Q: What surface does this antibody Fv cover on its target, a DUF1254 domain-containing protein from Novosphingobium arvoryzae?

Target: MNAGLKYALAFALAAGAGHVGTIVAAPFAIMHVVTGKMSQDRTAINRFVFGERVTQNSRNVVRPSPDLAYSSCVYDLSEGPLLVTAPPSPDNGYVSLSVFDARTDNTAVFDSSQFPQGIRFVLAREGQAVAGGDPVVRTSHDTGVILDRRLAPTAERFAAVDKARRMNSCAPL

Starting Fv: VH: QVQLQESGPGLVAPSQSLSITCTVSGFSLTDYAVNWVRQPPGKGLEWLGMIWYDGDTNYNSALKSRLSISKDNSKSQVFLKMNSLHTDDTARYYCARLLDPRKGYWGQGTTVTVSS VL: DIVLTQSPASLSASVGETVTITCRASGNVYTTLAWYQQKQGKSPQLLVYYAYNLADGVPSRFSGSGSGTQYSLKINSLQPDDFGSYYCQHQTWYTATFGGGTKLEIK

Folding the sequences together gives this model.
């Protein structure tokens, strides 16, 4: 088998994954790469999934920080907006939520410096009605991923942070 | 499917200890926290405490000195122990998964009467 | 710790009426507020989770609302099966608490 065919096949698979998977699979691929071995159902929609602790020797996650705990919510806005919340970490530790649309563009970032009492916002498709005074993030796609990152530089800190992050919510408004 | 079932002594004398077992099925205790809640006759629900997937516990601060929660992951069992019982501890005792976003899971509860 | 204050403590209503039960939190609950129904002699049953979402199998005449420290459960067109006790509940990663309850009785 010649080398050109191998490269062409690899490129076609990568291009196909990018095109076919952007709407549906890309958020799952991001979560898989970031978290390594997952303890929860990776196909859960509009629900947070919590990644295992990252170590310096983790080979399951490309370029993860061993100081961070990662969680994600693969979202689908087709039936309405979502209310997204993340309570504070123990000892006022760093928390951020990043919103990525189906094209993996980072649409918004919220962190604990802006919201020391907890992060709260509504995620909505353009054109969806949203009432109330919560911050609104609008996206042009129905699907994407919300990434939660929390500072957890040691096993002891990770254990405390892991309990707090399980109070995250990503659910219909 | 997910089930929780409590088993306890029924009648206990004051100053003695209460032991209740919660047997779970349909999920692993290494994945979910389990909570204990009680309800005195004709009164409201009172949270007693919880045990996390890794065995860490949290307790109602008013009762903490008398409570102990433990588990055996391999037997799918969670244990509640309460020392120095009073007649006020007469209640129906439940184990539950309280933070399930689609459905709350509660046992049927077991009645414990603290009486001479 | 968060204290949940339910109002009213008891309520009488007729079939077909609409009722609202309120729950006030002593601090921010991050929408981790649930509503439970408990019928006489039964275990509590989840009605609403994350303040707004109906649990599986709950009729659409139930609805949750609220933000910040103020939350409500609304029951439209009461049915005979709706009479019983209602509790709000909040949980953090280290504590949980219930409201004092609201007993809904047939008038």
């Amino acid at each position: 088998m010649n080398a050109g065919l191998k490269y062409a096949l690899a490129f076609a698979l990568a291009a196909g994954a990018g095109h076919v998977g952007t709407i549906v699979a890309a958020p799952f691929a991001i979560m898989h790469v970031v978290t390594g071995k997952m303890s929860q159902d990776r196909t859960a929609i509009n629900r947070f999934v919590f990644g295992e602790r990252v170590t310096q020797n983790s080979r399951n996650v490309v370029r993860p920080s061993p100081d961070l705990a990662y969680s994600s919510c693969v979202y689908d806005l087709s039936e309405g907006p979502l209310l997204v919340t993340a309570p504070p970490s123990p000892d006022n530790g760093y928390v951020s939520l990043s919103v990525f649309d189906a094209r993996t563009d980072n649409t918004a970032v919220f962190d604990s410096s802006q919201f020391p009492q907890g992060i709260r916002f509504v995620l909505a498709r353009e054109g969806q009605a949203v009432a109330g005074g919560d911050p609104v993030v609008r996206t042009s796609h129905d699907t994407g991923v919300i990434l939660d990152r929390r500072l957890a530089p040691t096993a002891e800190r990770f254990a405390a942070v892991d309990k707090a992050r399980r109070m995250n919510s990503c659910a219909p408004l | 499917q997910v089930q929780l079932q409590e088993s306890g002594p029924g009648l206990v004398a004051p100053s003695q200890s209460l032991s209740i077992t919660c047997t779970v099925s349909g999920f692993s205790l290494t994945d979910y926290a389990v909570n204990w809640v009680r309800q005195p006759p004709g009164k409201g629900l009172e949270w007693l405490g919880m045990i996390w997937y890794d065995g860490d516990t949290n307790y109602n601060s008013a009762l903490k000195s008398r409570l102990s929660i433990s588990k055996d992951n391999s037997k799918s069992q969670v244990f509640l122990k309460m020392n120095s019982l009073h007649t006020d501890d007469t209640a129906r005792y439940y184990c539950a998964r309280l933070l399930d976003p689609r459905k709350g899971y509660w046992g049927q509860g077991t009645t414990v009467t603290v009486s001479s | 710790d968060i204290v949940l204050t339910q109002s009213p403590a008891s309520l009488s209503a007729s079939v077909g009426e609409t009722v609202t039960i309120t729950c006030r939190a002593s601090g921010n609950v991050y929408t981790t507020l649930a509503w439970y129904q408990q019928k006489q002699g039964k275990s509590p049953q989840l009605l609403v989770y994350y303040a707004y979402n109906l649990a599986d199998g709950v009729p659409s005449r139930f609805s949750g609302s609220g933000s910040g420290t103020q939350y409500s459960l609304k029951i439209n067109s009461l049915q005979p099966d709706d009479f019983g006790s209602y509790y709000c509940q909040h949980q953090t990663w280290y504590t949980a608490t219930f409201g004092g309850g609201t007993k809904l009785e047939i008038k």

A: It covers a helix bearing Asp162, Lys163, Arg166 and Met167, strands bearing Arg120 and Ser169, and nearby loops. Numbering is sequential along each chain. H: and L: mark the binder's heavy and light chains, and target residues have no prefix. All structures and binding effects here come from computation, not measurement.

Q: Each step is compared with the template, the best design so far. What does L:Tyr50Asp do in CDR-L2, where the tyrosine rests against Ser169?

A: It is predicted to impair binding severely, and no reliable pose emerges. A carboxylate may be costly to bury against this uncharged stretch of strand.

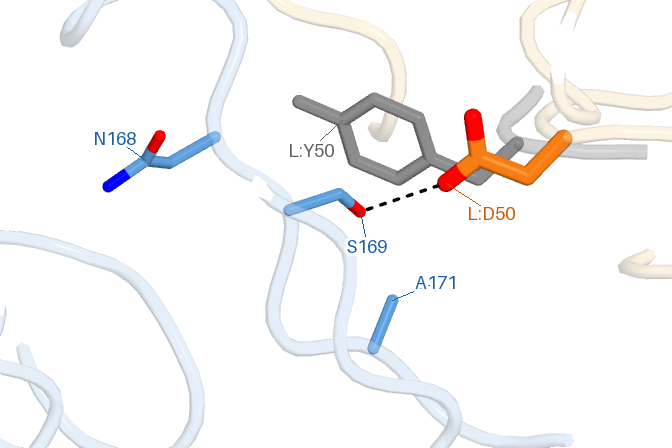
L:Tyr50Asp near Asn168, Ser169 and Ala171, with the old side chain gray, the new one orange and target residues blue. Here and below, any dashes link polar atoms that lie close in one sampled model; some don't hold up in repeat predictions, and the text doesn't count them.

Q: What about H:Leu99Met/L:Thr92Ile? The CDR-H3 leucine lies against Met167, which the CDR-L3 threonine only grazes.

A: The pair is far inferior by the score, with its placement uncertain. Methionine's flexibility or isoleucine's added bulk could disturb the fit around Met167, but neither is tested alone.

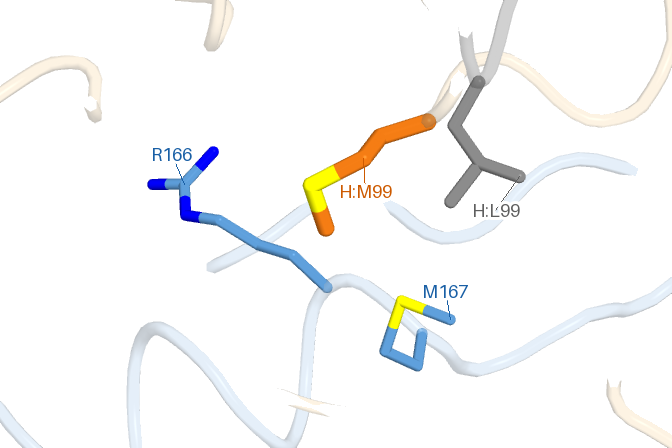
H:Leu99Met with Arg166 and Met167.

Q: H:Asp54 in CDR-H2 forms a salt bridge with Lys163, and L:Tyr50 contacts Ser169. How does H:Asp54Thr/L:Tyr50Phe fare?

A: It is predicted to destabilize the complex greatly, leaving no trustworthy geometry. It removes both a charge complementary to Lys163 and a hydroxyl, and either loss may matter.

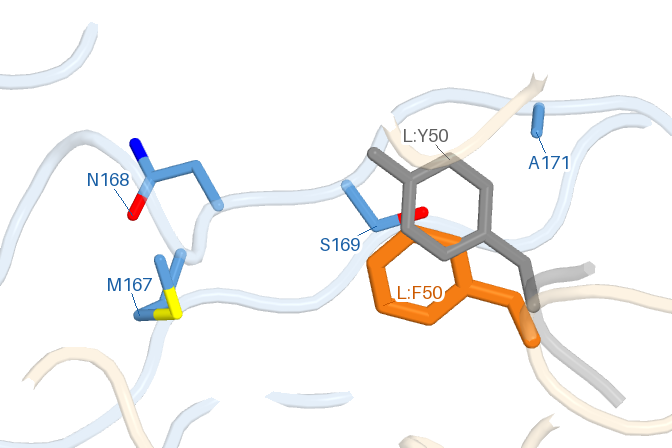
L:Tyr50Phe near Met167, Ser169 and Ala171, overlaid on the earlier pose.

Q: And H:Arg102Lys/L:Trp93Tyr? The CDR-H3 arginine sits near the like-charged Arg47, while the CDR-L3 tryptophan covers Pro90, Lys163 and Ala164.

A: This is inferior by the score, and the new contacts are unresolved. Lysine keeps the positive charge, and tyrosine's smaller ring probably covers that patch less fully.

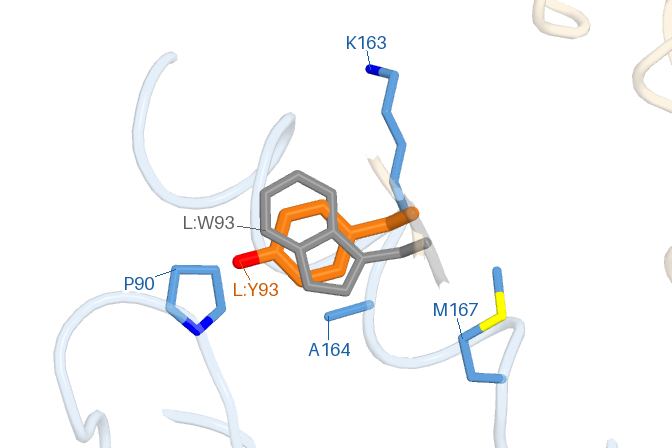
L:Trp93Tyr with Pro90, Lys163, Ala164 and Met167.

Q: L:Asn53 in CDR-L2 hydrogen-bonds to the backbone of Pro172. What happens with L:Asn53Asp?

A: Binding is predicted to be impaired, with no dependable pose. Proline's backbone offers only a carbonyl acceptor, so the likely problem is that aspartate lacks asparagine's donor group.

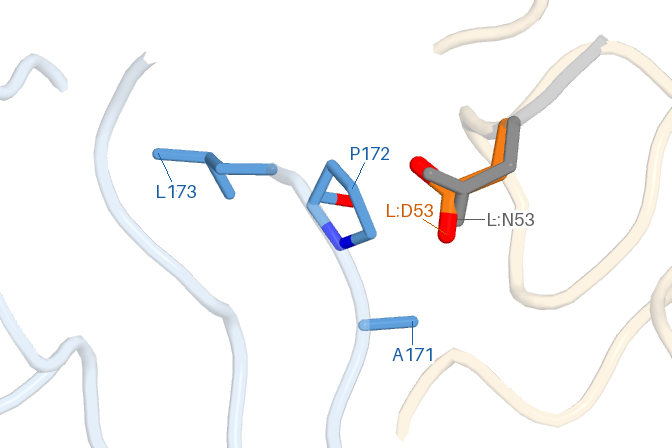
L:Asn53Asp beside Ala171, Pro172 and Leu173, overlaid on the earlier pose.

Q: Consider H:Trp52Leu/H:Asp56Gln/L:Thr32Val. Both CDR-H2 residues press against Lys163, the aspartate also forming a salt bridge, and the CDR-L1 threonine brushes Met167.

A: The score puts this far below the template, and the Fv cannot be placed with confidence. Lys163 plausibly misses both the broad ring and the countercharge, though the individual effects are inseparable.

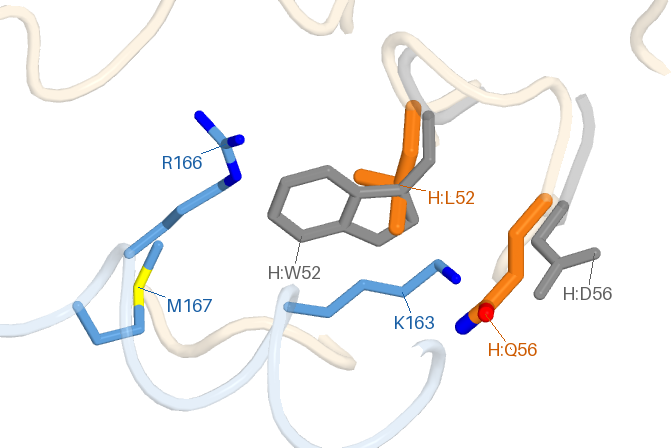
H:Trp52Leu/H:Asp56Gln around Lys163, Arg166 and Met167, overlaid on the earlier pose.

Q: What of H:Tyr53Ser, where the CDR-H2 tyrosine hydrogen-bonds to Asp162 and leans on Arg166?

A: A large destabilization is predicted, without a credible pose. Serine keeps a hydroxyl but is probably too short to reach Asp162 or cover Arg166.

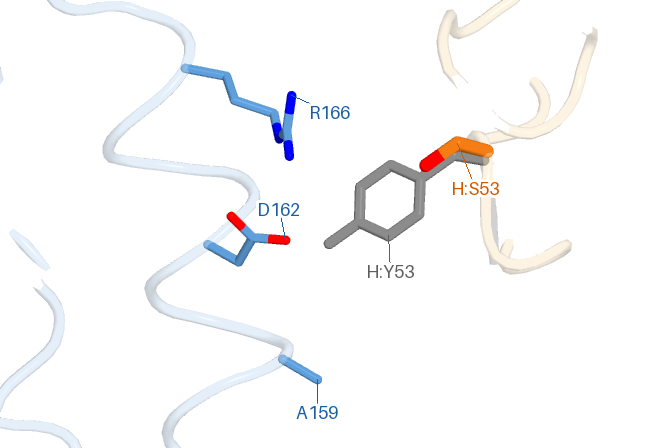
H:Tyr53Ser near Ala159, Asp162 and Arg166, overlaid on the earlier pose.

Q: How does L:Tyr50Arg do at the Ser169 contact?

A: It is much inferior by the score, and its position on the target is unclear. Both charges fare badly here, suggesting a poor site for an ionized group. Arginine might also be repelled by Arg120.

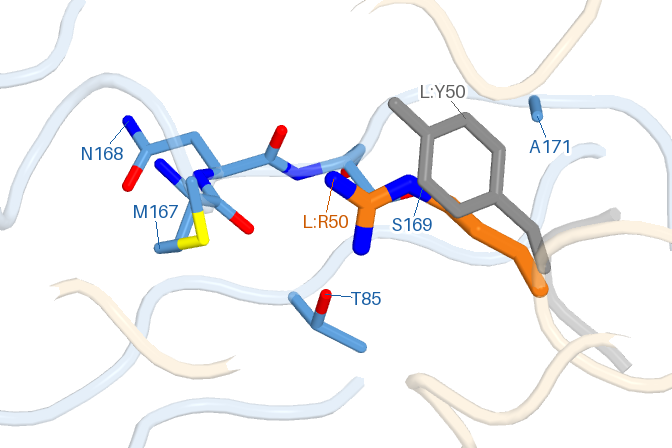
L:Tyr50Arg near Thr85, Met167 and Ser169, overlaid on the earlier pose.

Q: H:Asp56 pairs with Lys163. L:Tyr30 in CDR-L1 lies over Pro88, Gln117 and Gly118, hydrogen-bonding to the Gln117 backbone. What does H:Asp56Tyr/L:Tyr30Lys do?

A: It is predicted to impair binding sharply, and no convincing arrangement appears. The lost salt bridge is one candidate cause, and a new positive charge on the Arg120 side of the site is another.

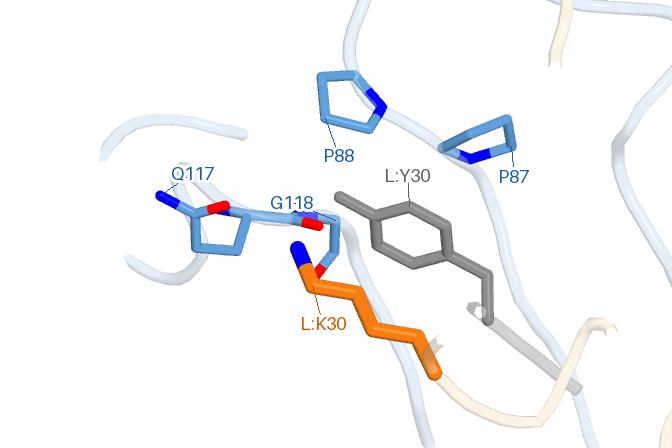
L:Tyr30Lys by Pro87, Pro88, Gln117 and Gly118, overlaid on the earlier pose.

Q: And H:Asp56Tyr/L:Tyr50Asn, changing the partners of Lys163 and Ser169?

A: The complex is predicted to be strongly destabilized, with the pose in doubt. Every substitution of H:Asp56 accompanies a large drop, which suggests its charge matters, although it never changes alone.

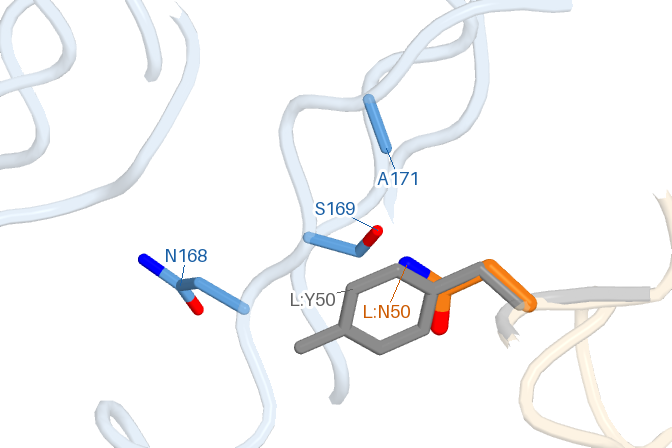
L:Tyr50Asn with Asn168, Ser169 and Ala171, overlaid on the earlier pose.

Q: What about H:Leu99Ile/L:Tyr30Asn, replacing the leucine against Met167 and the tyrosine on Pro88, Gln117 and Gly118?

A: The pair is predicted to improve binding and becomes the template. H:Ile99 still meets Met167, and L:Asn30 keeps the contact and backbone hydrogen bond with Gln117. Elsewhere, H:Arg102 reaches Ala171, while L:Tyr50 gains contact with Thr85 and a bond from its backbone to Arg120. L:Tyr52 loses its Leu83 contact and its hydrogen bond to Arg120. A smaller residue at L:30 may let the light chain settle differently, but either substitution could be responsible.

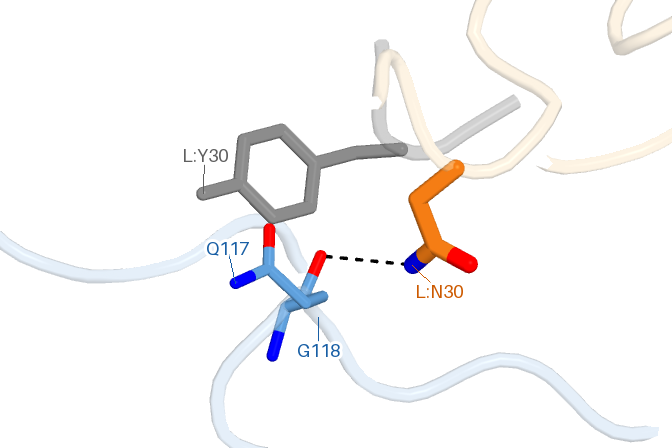
L:Tyr30Asn with Gln117 and Gly118, the old binder overlaid on the new pose.

Q: How does H:Asp54Gly/L:Tyr50Phe/L:Tyr52Asp compare? H:Asp54 pairs with Lys163, and L:Tyr52 in CDR-L2 rests on Arg120. L:Tyr50 now touches Leu83, Thr85 and Ser169, with hydrogen bonds to Thr85, Arg120 and the Met167 backbone.

A: By the score it is far inferior, and its docking is unreliable. Any attraction between the new aspartate and Arg120 apparently cannot offset giving up a salt bridge, a hydroxyl and a ring.

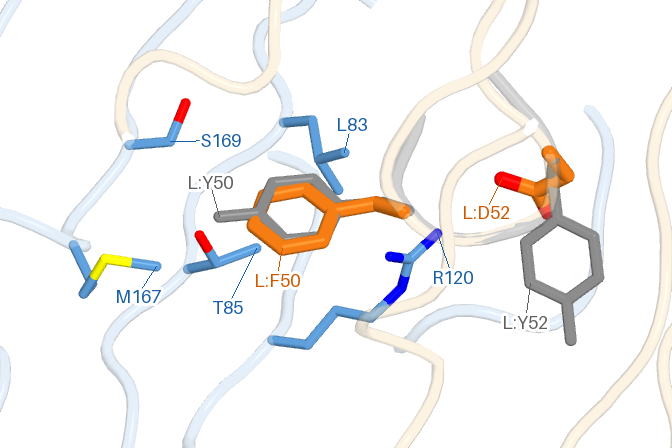
L:Tyr50Phe/L:Tyr52Asp near Leu83, Thr85, Arg120 and Ser169, overlaid on the earlier pose.

Q: L:Thr31 in CDR-L1 hydrogen-bonds to Arg120. What does L:Thr31Val/L:Tyr50Phe do, with that same tyrosine changing too?

A: It is predicted to destabilize the complex. L:Val31 makes no lasting contact. L:Phe50 keeps its Thr85 contact and backbone bond to Arg120 but loses the tyrosine's other interactions. H:Ile99 leaves Met167, while H:Arg102 picks up Pro172. Purely nonpolar side chains of this size may suit this partly polar surface poorly.

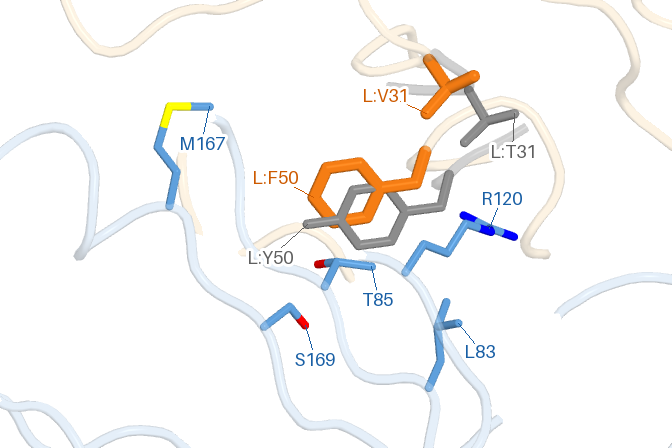
L:Thr31Val/L:Tyr50Phe with Leu83, Thr85, Arg120, Met167 and Ser169.

Q: And L:Thr31Gly alone, at that hydrogen bond to Arg120?

A: It is superior by the score and is carried forward. Glycine only skims Arg120, so the threonine's bond appears dispensable. H:Tyr53 gains contact with Lys163, and H:Arg102 bonds to the Asn46 backbone, though it also nears the like-charged Arg47. Extra room or backbone freedom may let the Fv seat better.

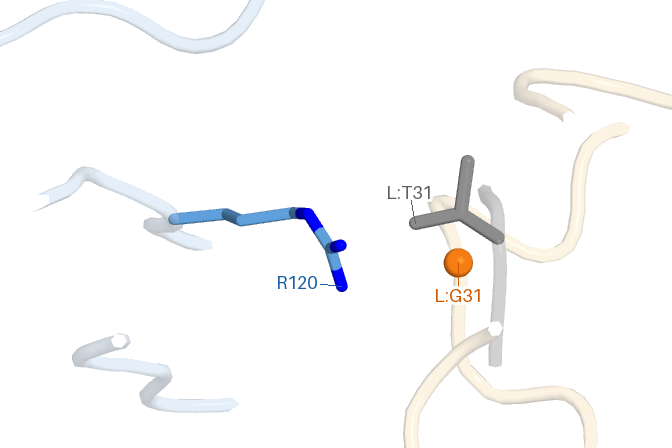
L:Thr31Gly beside Arg120.

Q: What happens with L:Tyr49Phe/L:Tyr50Thr/L:Thr95Ser? Framework L:Tyr49 hardly reaches Ala171. L:Tyr50 touches Ser169 and bonds to Arg120 and the Met167 backbone. L:Thr95 in CDR-L3 has no consistent target contact.

A: Together they are predicted to stabilize the complex, giving a new template. L:Phe49 sits against Ala171, L:Thr50 retains just the backbone bond to Arg120, and L:Ser95 stays clear of the target. H:Arg102 is no longer close to Arg47. Better nonpolar contact and less repulsion could explain the gain, but no substitution is isolated. The contacts do not explain why threonine is accommodated at L:50 when the other replacements are not.

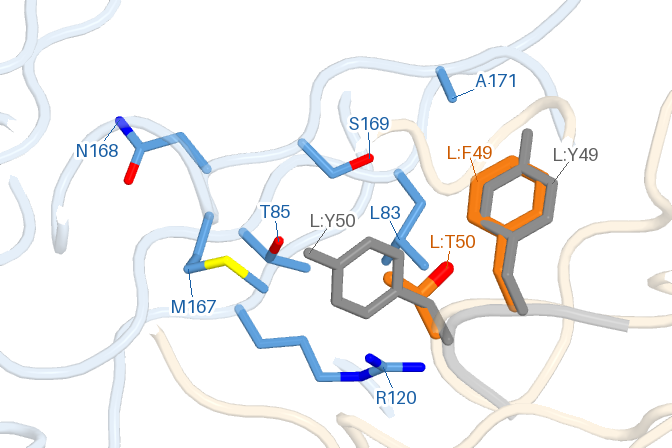
L:Tyr49Phe/L:Tyr50Thr near Arg120, Met167, Ser169 and Ala171.

Q: Which design is best overall?

A: The one carrying H:Leu99Ile/L:Tyr30Asn/L:Thr31Gly/L:Tyr49Phe/L:Tyr50Thr/L:Thr95Ser. It is far superior to the start by the score, and its interface is predicted with confidence.

Final Fv: VH: QVQLQESGPGLVAPSQSLSITCTVSGFSLTDYAVNWVRQPPGKGLEWLGMIWYDGDTNYNSALKSRLSISKDNSKSQVFLKMNSLHTDDTARYYCARLIDPRKGYWGQGTTVTVSS VL: DIVLTQSPASLSASVGETVTITCRASGNVNGTLAWYQQKQGKSPQLLVFTAYNLADGVPSRFSGSGSGTQYSLKINSLQPDDFGSYYCQHQTWYSATFGGGTKLEIK

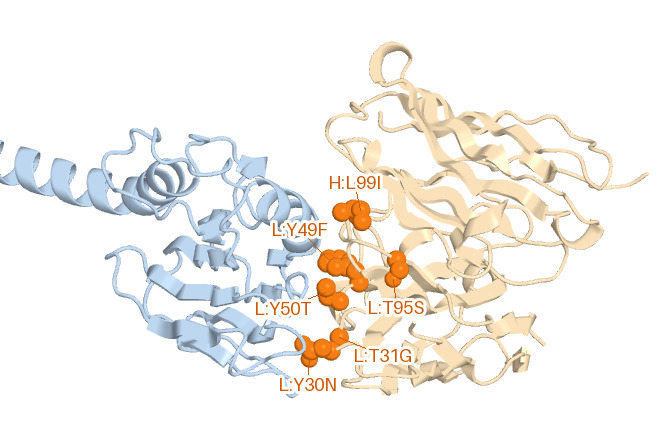
The final complex, with the target pale blue, the binder pale orange and side chains that differ from the start as orange spheres.

Q: What does this target want from a binder?

A: At the helix, the predictions favor aromatic and acidic partners. H:Trp52 and L:Trp93 lie against Lys163, H:Asp54 and H:Asp56 meet its charge, and H:Tyr53 bridges Asp162 and Arg166. Met167 takes a branched hydrophobic residue at H:99.

Around Gln117 and Arg120, they favor small residues and hydrogen bonds involving backbone. In the final model, L:Asn30 bonds to the main chain of Gln117 and Gly118, while the backbones of L:Gly31 and L:Thr50 engage Arg120, with L:Tyr52 resting against it. Further along, L:Phe49 and H:Arg102 cover Ala171, the arginine bonds to the Asn46 and Cys170 backbones, and L:Asn53 supplies a donor for Pro172.

The clearest things to avoid, from single substitutions, are charge at L:50, aspartate at L:53 and shortening H:Tyr53 to serine. Combined substitutions also argue, less directly, against phenylalanine at L:50, shrinking either tryptophan, or removing the aspartates beside Lys163.